# Nanobody variants against a bacterial ArsR family transcriptional regulator

Target: MDAAEAIAEKADIAADFMSGLANVHRLRILCELAQGERSVTAIIEATGIAQTSVSQHLAKLKKEGIVDFRREHRTLHYFIADPAVVDIMAILYTKFCKA

Starting nanobody, numbered sequentially like the target: QVQLVESGGALVQPGGSLRLSCAASGFTFDYFQVRWYRQAPGKEREWVAGMYVRHGWKSYEDSVKGRFTISRDDARNTVYLQMNSLKPEDTAVYYCNVYYGENYWGQGTQVTVSS

Computed backbone of the complex, before any changes:
Amino acid sequence: MDAAEAIAEKADIAADFMSGLANVHRLRILCELAQGERSVTAIIEATGIAQTSVSQHLAKLKKEGIVDFRREHRTLHYFIADPAVVDIMAILYTKFCKA
Amino acid sequence: QVQLVESGGALVQPGGSLRLSCAASGFTFDYFQVRWYRQAPGKEREWVAGMYVRHGWKSYEDSVKGRFTISRDDARNTVYLQMNSLKPEDTAVYYCNVYYGENYWGQGTQVTVSS
């Protein structure tokens, strides 16, 4: 079975995964997390996205396994948990930022 | 089984330098973000630095920027933390970490900065 056929068999799962990434705010949050572990406050400050929107996007990304967090005191520190996401971001960088 | 082993911790004077090593077995770093954390007495473990090894993307906690450098050895499955201009506040047990469905930690290596 070649790669194209294998992907076609999993198209629903792949499309759901891609839809998790297909949002301007979520991509900006992921760009911030690619630079290191961040608290919600740090993400808000870096992106300028409203707190409730950042929290909702992080919850969605966590539910999808794209991000996770480590607890320190009363602060959650988020990081990218799925290496495939970083690979995709590297492709996006090459396609849109270096060319 | 994933194993991480830190080494290189020592007692140094303020302003001194150390290089910590994190050697991995049971997996290849290339697919993961390797992170350094530290835990001072009576405090919770805090993030210090990270590197997404495959792409070479590096990041640092603000208090160590410019003083600490994370790097990898291309010939080995090892990540380093170079610590320069050390301060007493850097005294802690330093841990290497990767996340793969759950957090994997090394045993830690003690860094003590004291005059």

Every structure and outcome here is computed, and none rests on a binding measurement.

## Y31E and Y52R

Do Y31E and Y52R enhance affinity, reduce it or leave it unchanged? They are predicted to reduce it sharply relative to the template, the best design so far. In the template, CDR1's Y31 grazes target P83 and CDR2's Y52 rests against target V86. With charges replacing both rings, no reliable binding pose emerges.

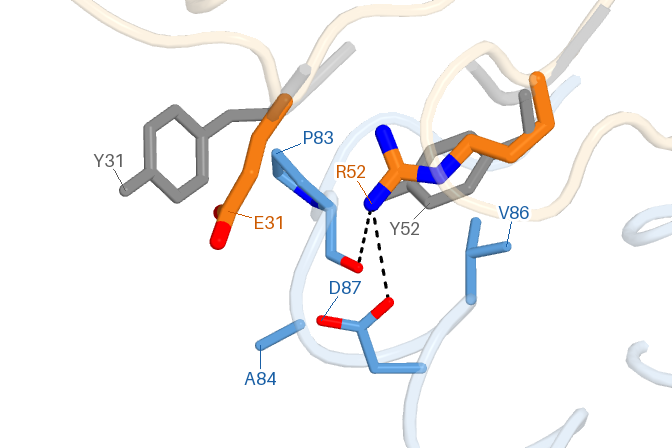
Y52R and Y31E near target P83, V86 and D87, with old side chains gray, new ones orange and target residues blue. Only one of the repeated predictions is pictured each time, with dashes for its possible hydrogen bonds; only those that persist from model to model count as bonds in the text.

## F29G, S59Y and Y99I

Would this variant outcompete the template? Plausibly yes: it is predicted to bind better and becomes the template. CDR2's Y59 trades serine's backbone hydrogen bond to target Q35 for packing across Q35 and G36. CDR3's I99 keeps target F79 but gives up A81 and a hydrogen bond to D68. CDR1's position 29 makes no lasting contact either way, while binder F32 gains target I80, A81 and D82. Broader packing may outweigh the lost bonds.

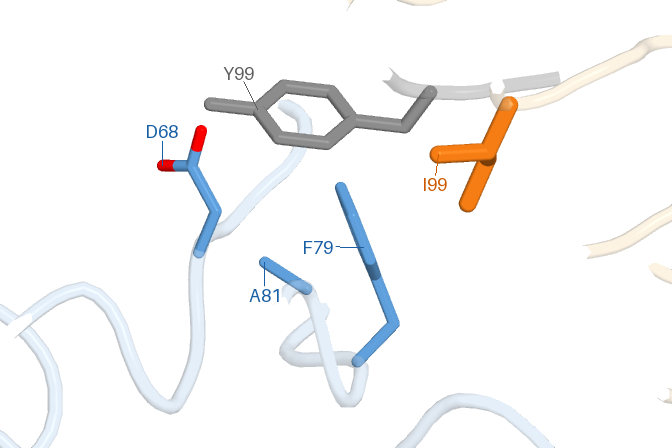
Y99I beside target D68, F79 and A81.

## V34A and K58I

Is this variant worse at binding than the template? No, it is predicted to be better, and both swaps carry forward. Neither position, in CDR1 and CDR2 respectively, steadily touches the target before or after. The effect may be indirect: binder F32 loses its new contacts, while Y31 settles against target P83 and hydrogen-bonds to D87 and the A84 backbone.

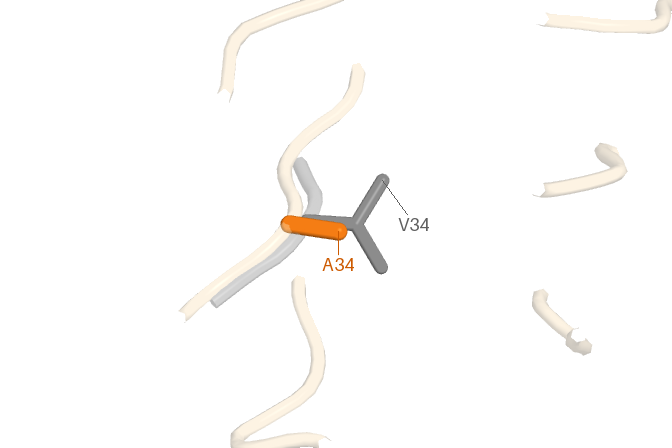
V34A, with no target residue close enough to draw.

## Y31V and Y52V

Suppose Y31V and Y52V are introduced: what happens to binding? It probably weakens greatly, and no dependable pose remains. Binder Y31 has the bonds just described, while Y52 bonds to the backbone of target L33 and lies against A34 and V86. Valine is shorter, and its side chain cannot hydrogen-bond.

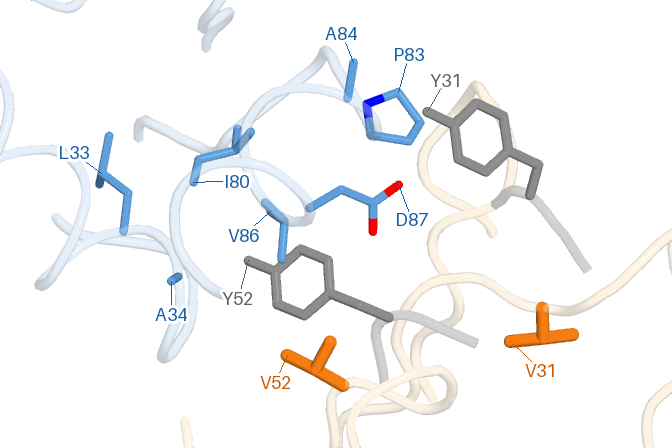
Y52V and Y31V among target L33, A34, P83, V86 and D87.

## R35Y and Y59N

Would R35Y and Y59N make this a poorer binder? Yes, a much poorer one in the prediction, with no trustworthy pose. CDR1's R35 forms a salt bridge with target E37 and touches F79, while binder Y59 covers target Q35 and G36. Removing the charge and the ring together may loosen the hold on this loop.

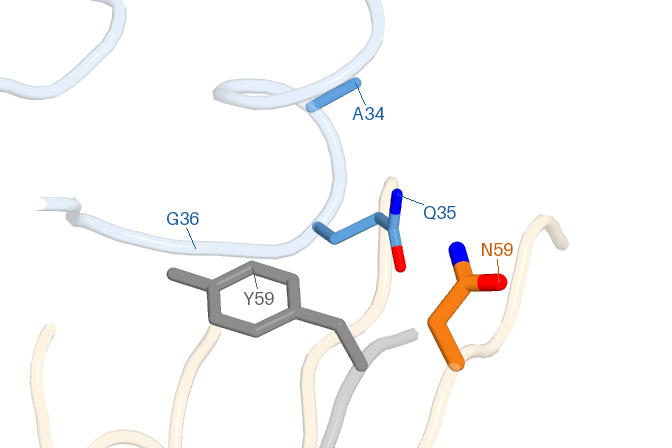
Y59N next to target A34, Q35 and G36.

## Y52R, Y59P and N103V

Do these swaps raise affinity, lower it or have no effect? The predicted drop is large, and the complex cannot be placed with confidence. The binder loses both tyrosines along target L33 to G36, and proline may also distort its backbone. CDR3's N103 only brushes target F79, so it has little contact to lose.

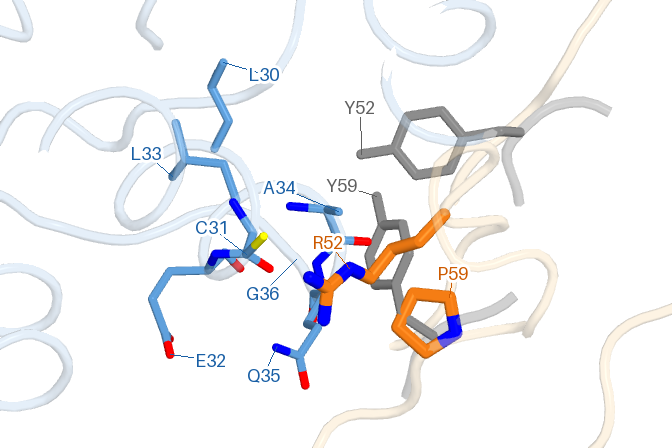
Y52R and Y59P near target L33 to G36, with the variant overlaid on the template's pose.

## R35N and N103S

Would this variant beat the template for the target? No, it is predicted to lose. Both shorter side chains fall out of steady contact, removing the salt bridge to target E37 and the touches on F79. Binder Y31 also loses its bonds. A salt bridge from binder R54 to target D87 appears, but apparently does not compensate.

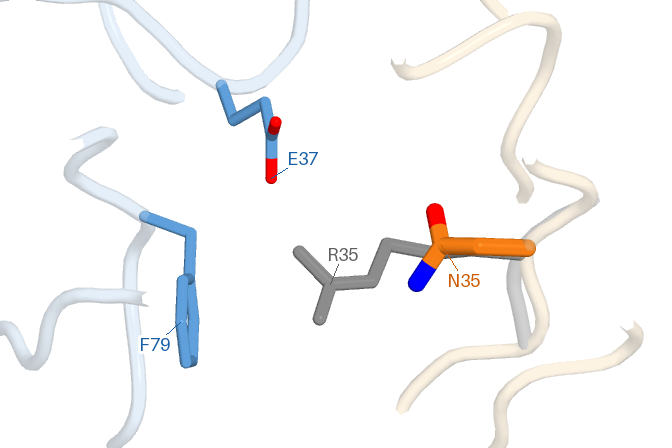
R35N with target E37 and F79.

## H55M and I99L

Does this variant bind less well than the template? Yes, it is expected to be far worse. In CDR2, methionine gives up histidine's hydrogen bonds to target D87, keeping V86 and adding A90. Binder L99 retains target F79 and adds A81, while framework W47 loses a backbone bond to target E37. These contacts do not readily explain so large a drop.

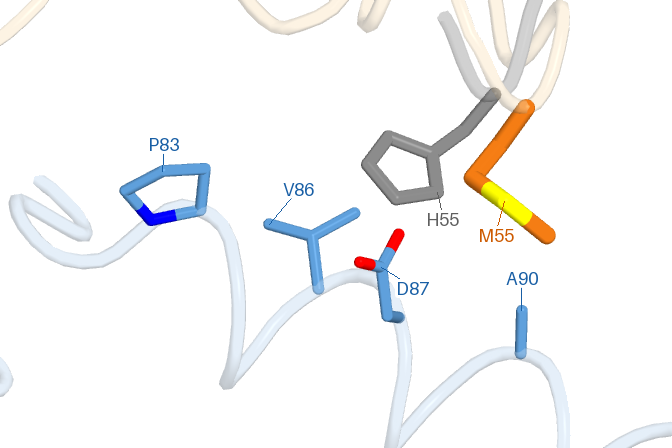
H55M against target P83, V86, D87 and A90.

## H55V and Y100D

What happens to binding if H55V and Y100D go in? It likely improves, and this variant becomes the template. Binder V55 drops the bonds to target D87 and sits against V86 and A90, while CDR3's position 100 stays out of steady contact. Binder F32 regains target I80, A81 and D82 as Y31 lets go. Methionine reaches the same two residues as valine, so compact shape may matter, though the accompanying swaps differ too.

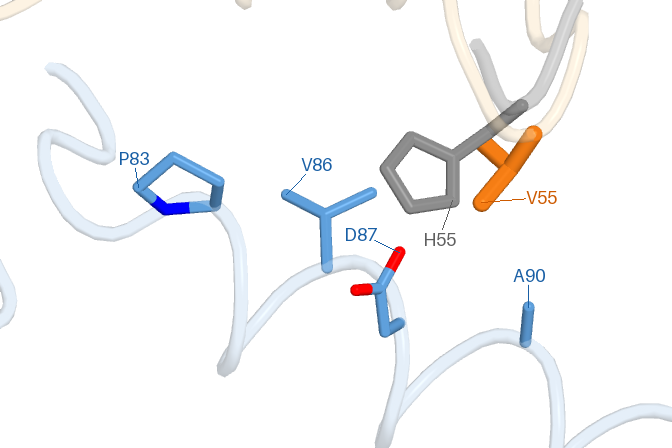
H55V against target P83, V86, D87 and A90.

## Y52I and Y59R

With Y52I and Y59R present, is the binder poorer? Yes, far poorer by prediction, and it finds no convincing pose. In this template, Y52 bonds to the backbone of target A34 and nestles against A34 and V86. Isoleucine keeps hydrophobicity but cannot supply a side-chain bond, and flexible arginine may cover target Q35 and G36 less well than a flat ring.

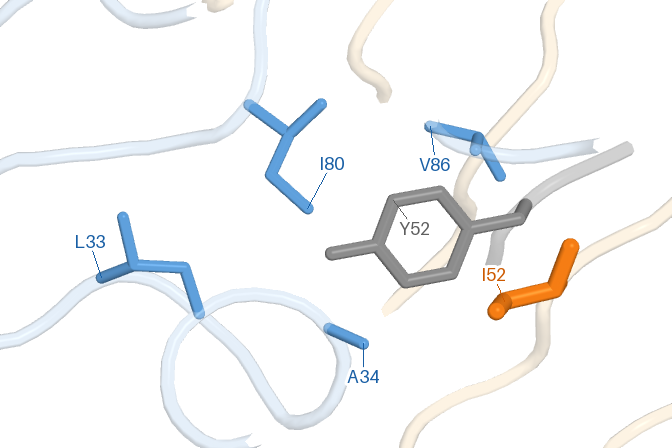
Y52I among target L33, A34, I80 and V86.

## F32H, Y59S and I99Y

Is this variant affinity-enhancing, affinity-reducing or neutral? The prediction is affinity-reducing. Binder F32 spans target I80 to P83 plus V86; histidine bonds to the I80 backbone but loses V86. Binder S59 bonds to the backbone of target Q35 but leaves G36, and Y99 recovers target D68 and A81. Binder W47 and Y52 lose their backbone bonds to target E37 and A34. The new polar contacts seem not to repay these losses.

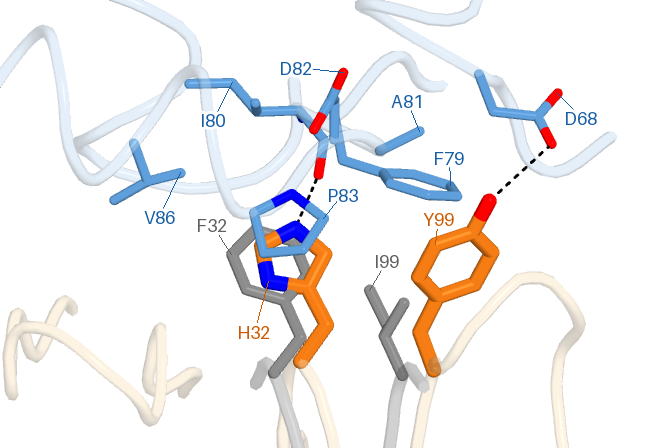
F32H and I99Y along target D68, F79 to P83 and V86.

## R35M, Y52F and R54M

Could this variant outcompete the template? No, it is predicted to lose badly, without a credible pose. The methionines remove the salt bridges from CDR1's R35 to target E37 and from CDR2's R54 to target D87. Phenylalanine keeps the ring at binder position 52 but lacks the hydroxyl. Any of these losses could contribute.

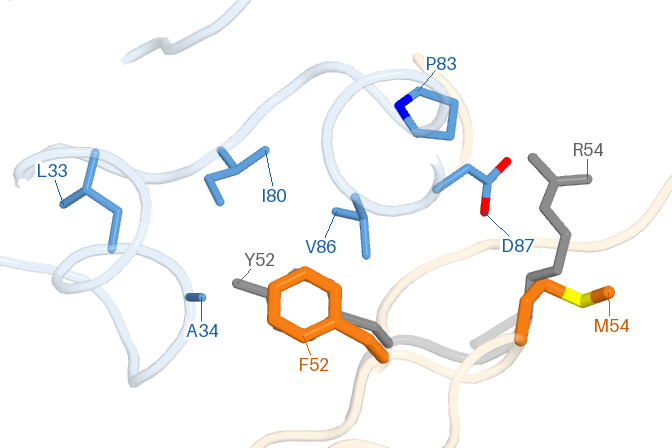
Y52F and R54M near target A34, V86 and D87.

## F32H and Y59S

Is binding worse than the template's with this pair? Yes, it is modelled as far worse. Binder H32 retains only target P83 and a backbone bond to A81. Binder S59 again bonds to target Q35 and leaves G36, and the W47 and Y52 backbone bonds to E37 and A34 disappear. The same pair fares less badly with I99Y, so tyrosine there appears to soften the loss.

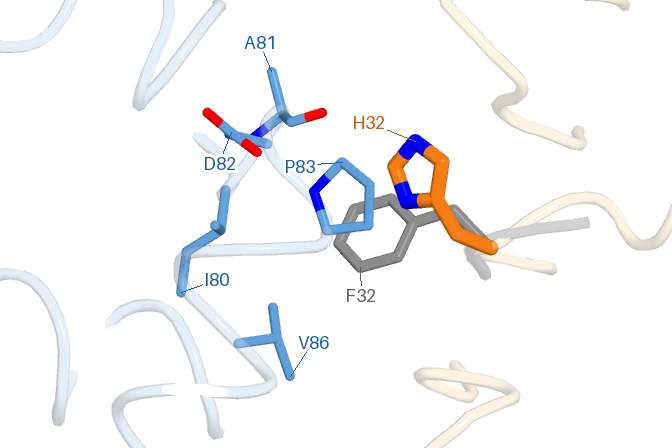
F32H beside target I80 to P83 and V86.

## Y59S and I99Y

Suppose Y59S and I99Y are introduced: how does binding respond? It probably weakens. Binder Y99 adds target A81 to F79, but S59 leaves target G36, and W47 and Y52 again lose their bonds to target E37 and A34. That pattern accompanies every return to serine, suggesting that Y59 helps seat its neighbours.

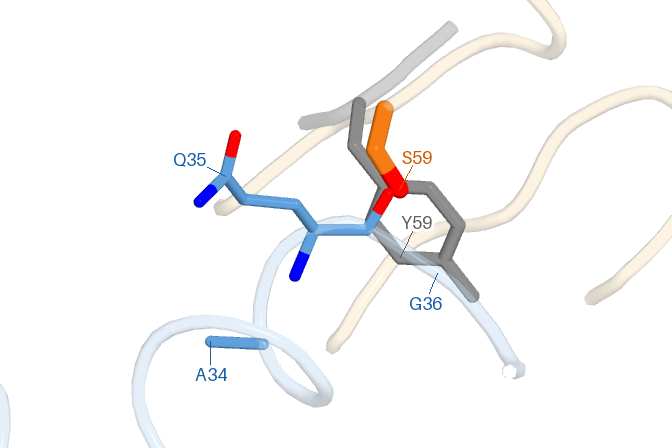
Y59S next to target A34, Q35 and G36.

## F32Y and Y52L

Would F32Y and Y52L leave a poorer binder? Yes, a much poorer one is predicted, and its pose is unresolved. Tyrosine adds a hydroxyl where binder F32 fits against target I80 to P83 and V86. Leucine removes the ring facing target A34 and V86, along with the likely source of its backbone bond.

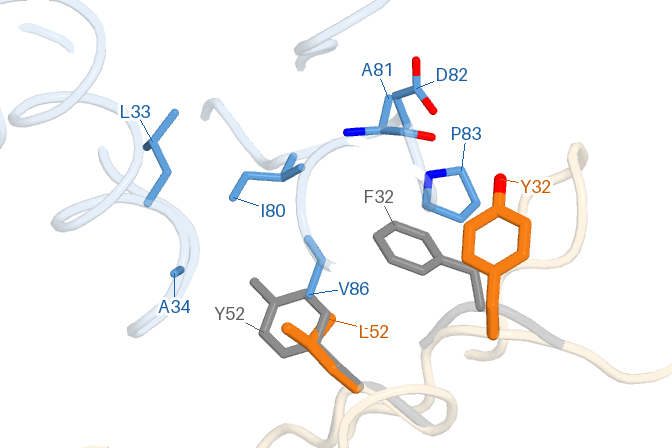
F32Y and Y52L near target A34, I80 to P83 and V86, with the variant overlaid on the template's pose.

## Y52S and Y59E

Do Y52S and Y59E strengthen, weaken or preserve affinity? They are expected to weaken it severely, leaving no reliable pose. Serine has a hydroxyl but is probably too short to span target A34 and V86. Glutamate replaces the ring on target Q35 and G36 with a negative charge that nearby target E37 may repel.

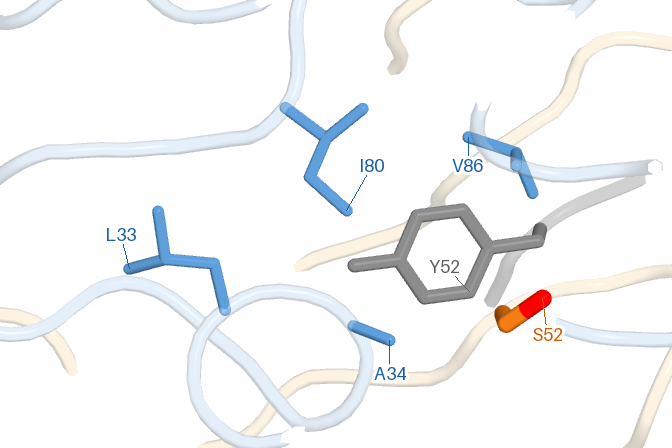
Y52S among target L33, A34, I80 and V86.

## F32L and I99Y

Would this variant win against the template? No, the prediction has it losing. Binder L32 keeps target A81 and P83 but misses I80, D82 and V86, while Y99 adds target A81 and a bond to D68. Binder Y52 loses its bond to target A34, and W57 slips off V86. Leucine seems too small to stand in for the ring.

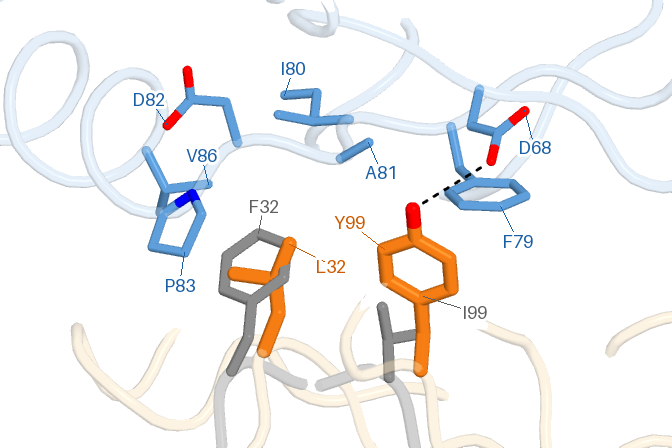
F32L and I99Y along target D68, F79 to P83 and V86.

## F32Y, Y52I and R54Q

Is this variant a weaker binder than the template? Yes, it is predicted to be far weaker, with no dependable pose. Both binder rings that meet target V86 change, and neutral glutamine cannot keep R54's salt bridge to target D87. Their separate effects cannot be told apart.

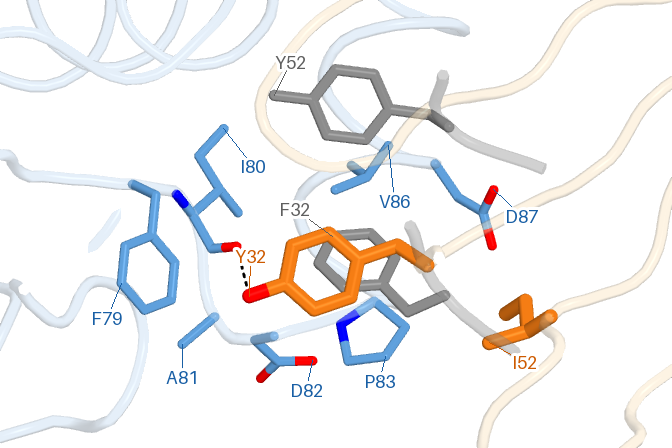
F32Y and Y52I near target F79 to P83, V86 and D87.

## The resulting design

The best design overall is the H55V and Y100D variant, which also carries F29G, V34A, K58I, S59Y and Y99I. It has a confidently modelled interface and is predicted to bind far better than the starting nanobody.

Its sequence: QVQLVESGGALVQPGGSLRLSCAASGFTGDYFQARWYRQAPGKEREWVAGMYVRVGWIYYEDSVKGRFTISRDDARNTVYLQMNSLKPEDTAVYYCNVIDGENYWGQGTQVTVSS

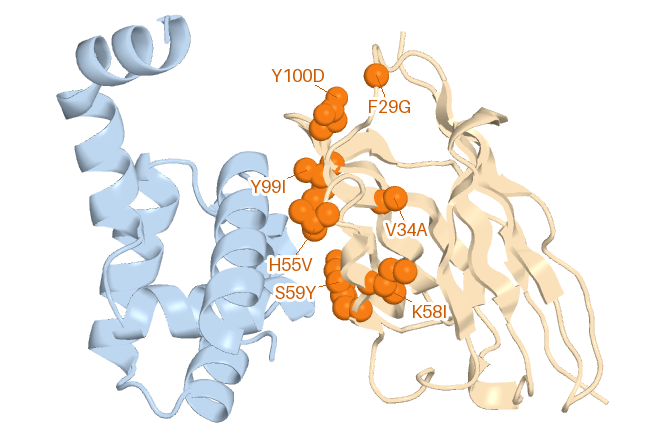
The whole final complex, with the target pale blue, the binder pale orange and side chains that differ from the start as orange spheres.

## What this target wants

The predictions favor a hydrophobic cluster around the target helix bearing V86, M89 and A90, formed by binder F32, Y52, V55 and W57. Phenylalanine at 32 also covers the adjoining target stretch from I80 to P83, which histidine and leucine do less fully. Tyrosine at 52 combines packing with a backbone bond to target A34. Every variant replacing it loses a reliable pose, although each carries other swaps too.

On the target's Q35 to E37 stretch, the predictions favor binder Y59 and the salt bridge from R35, with R54 pairing with target D87 across the interface. Binder I99 suits target F79, though it is not shown to beat tyrosine on its own. Framework Y37, W47 and W105 complete the contact with target E37 and R70. Binder E44 lies against target H73 and the like-charged E72, but none of these framework residues is varied.

The changes to avoid, by these predictions, are replacing Y52, shrinking or adding polarity to F32, giving up the ring at 59 and neutralizing R35. An extra hydrogen bond does not seem to repay lost packing.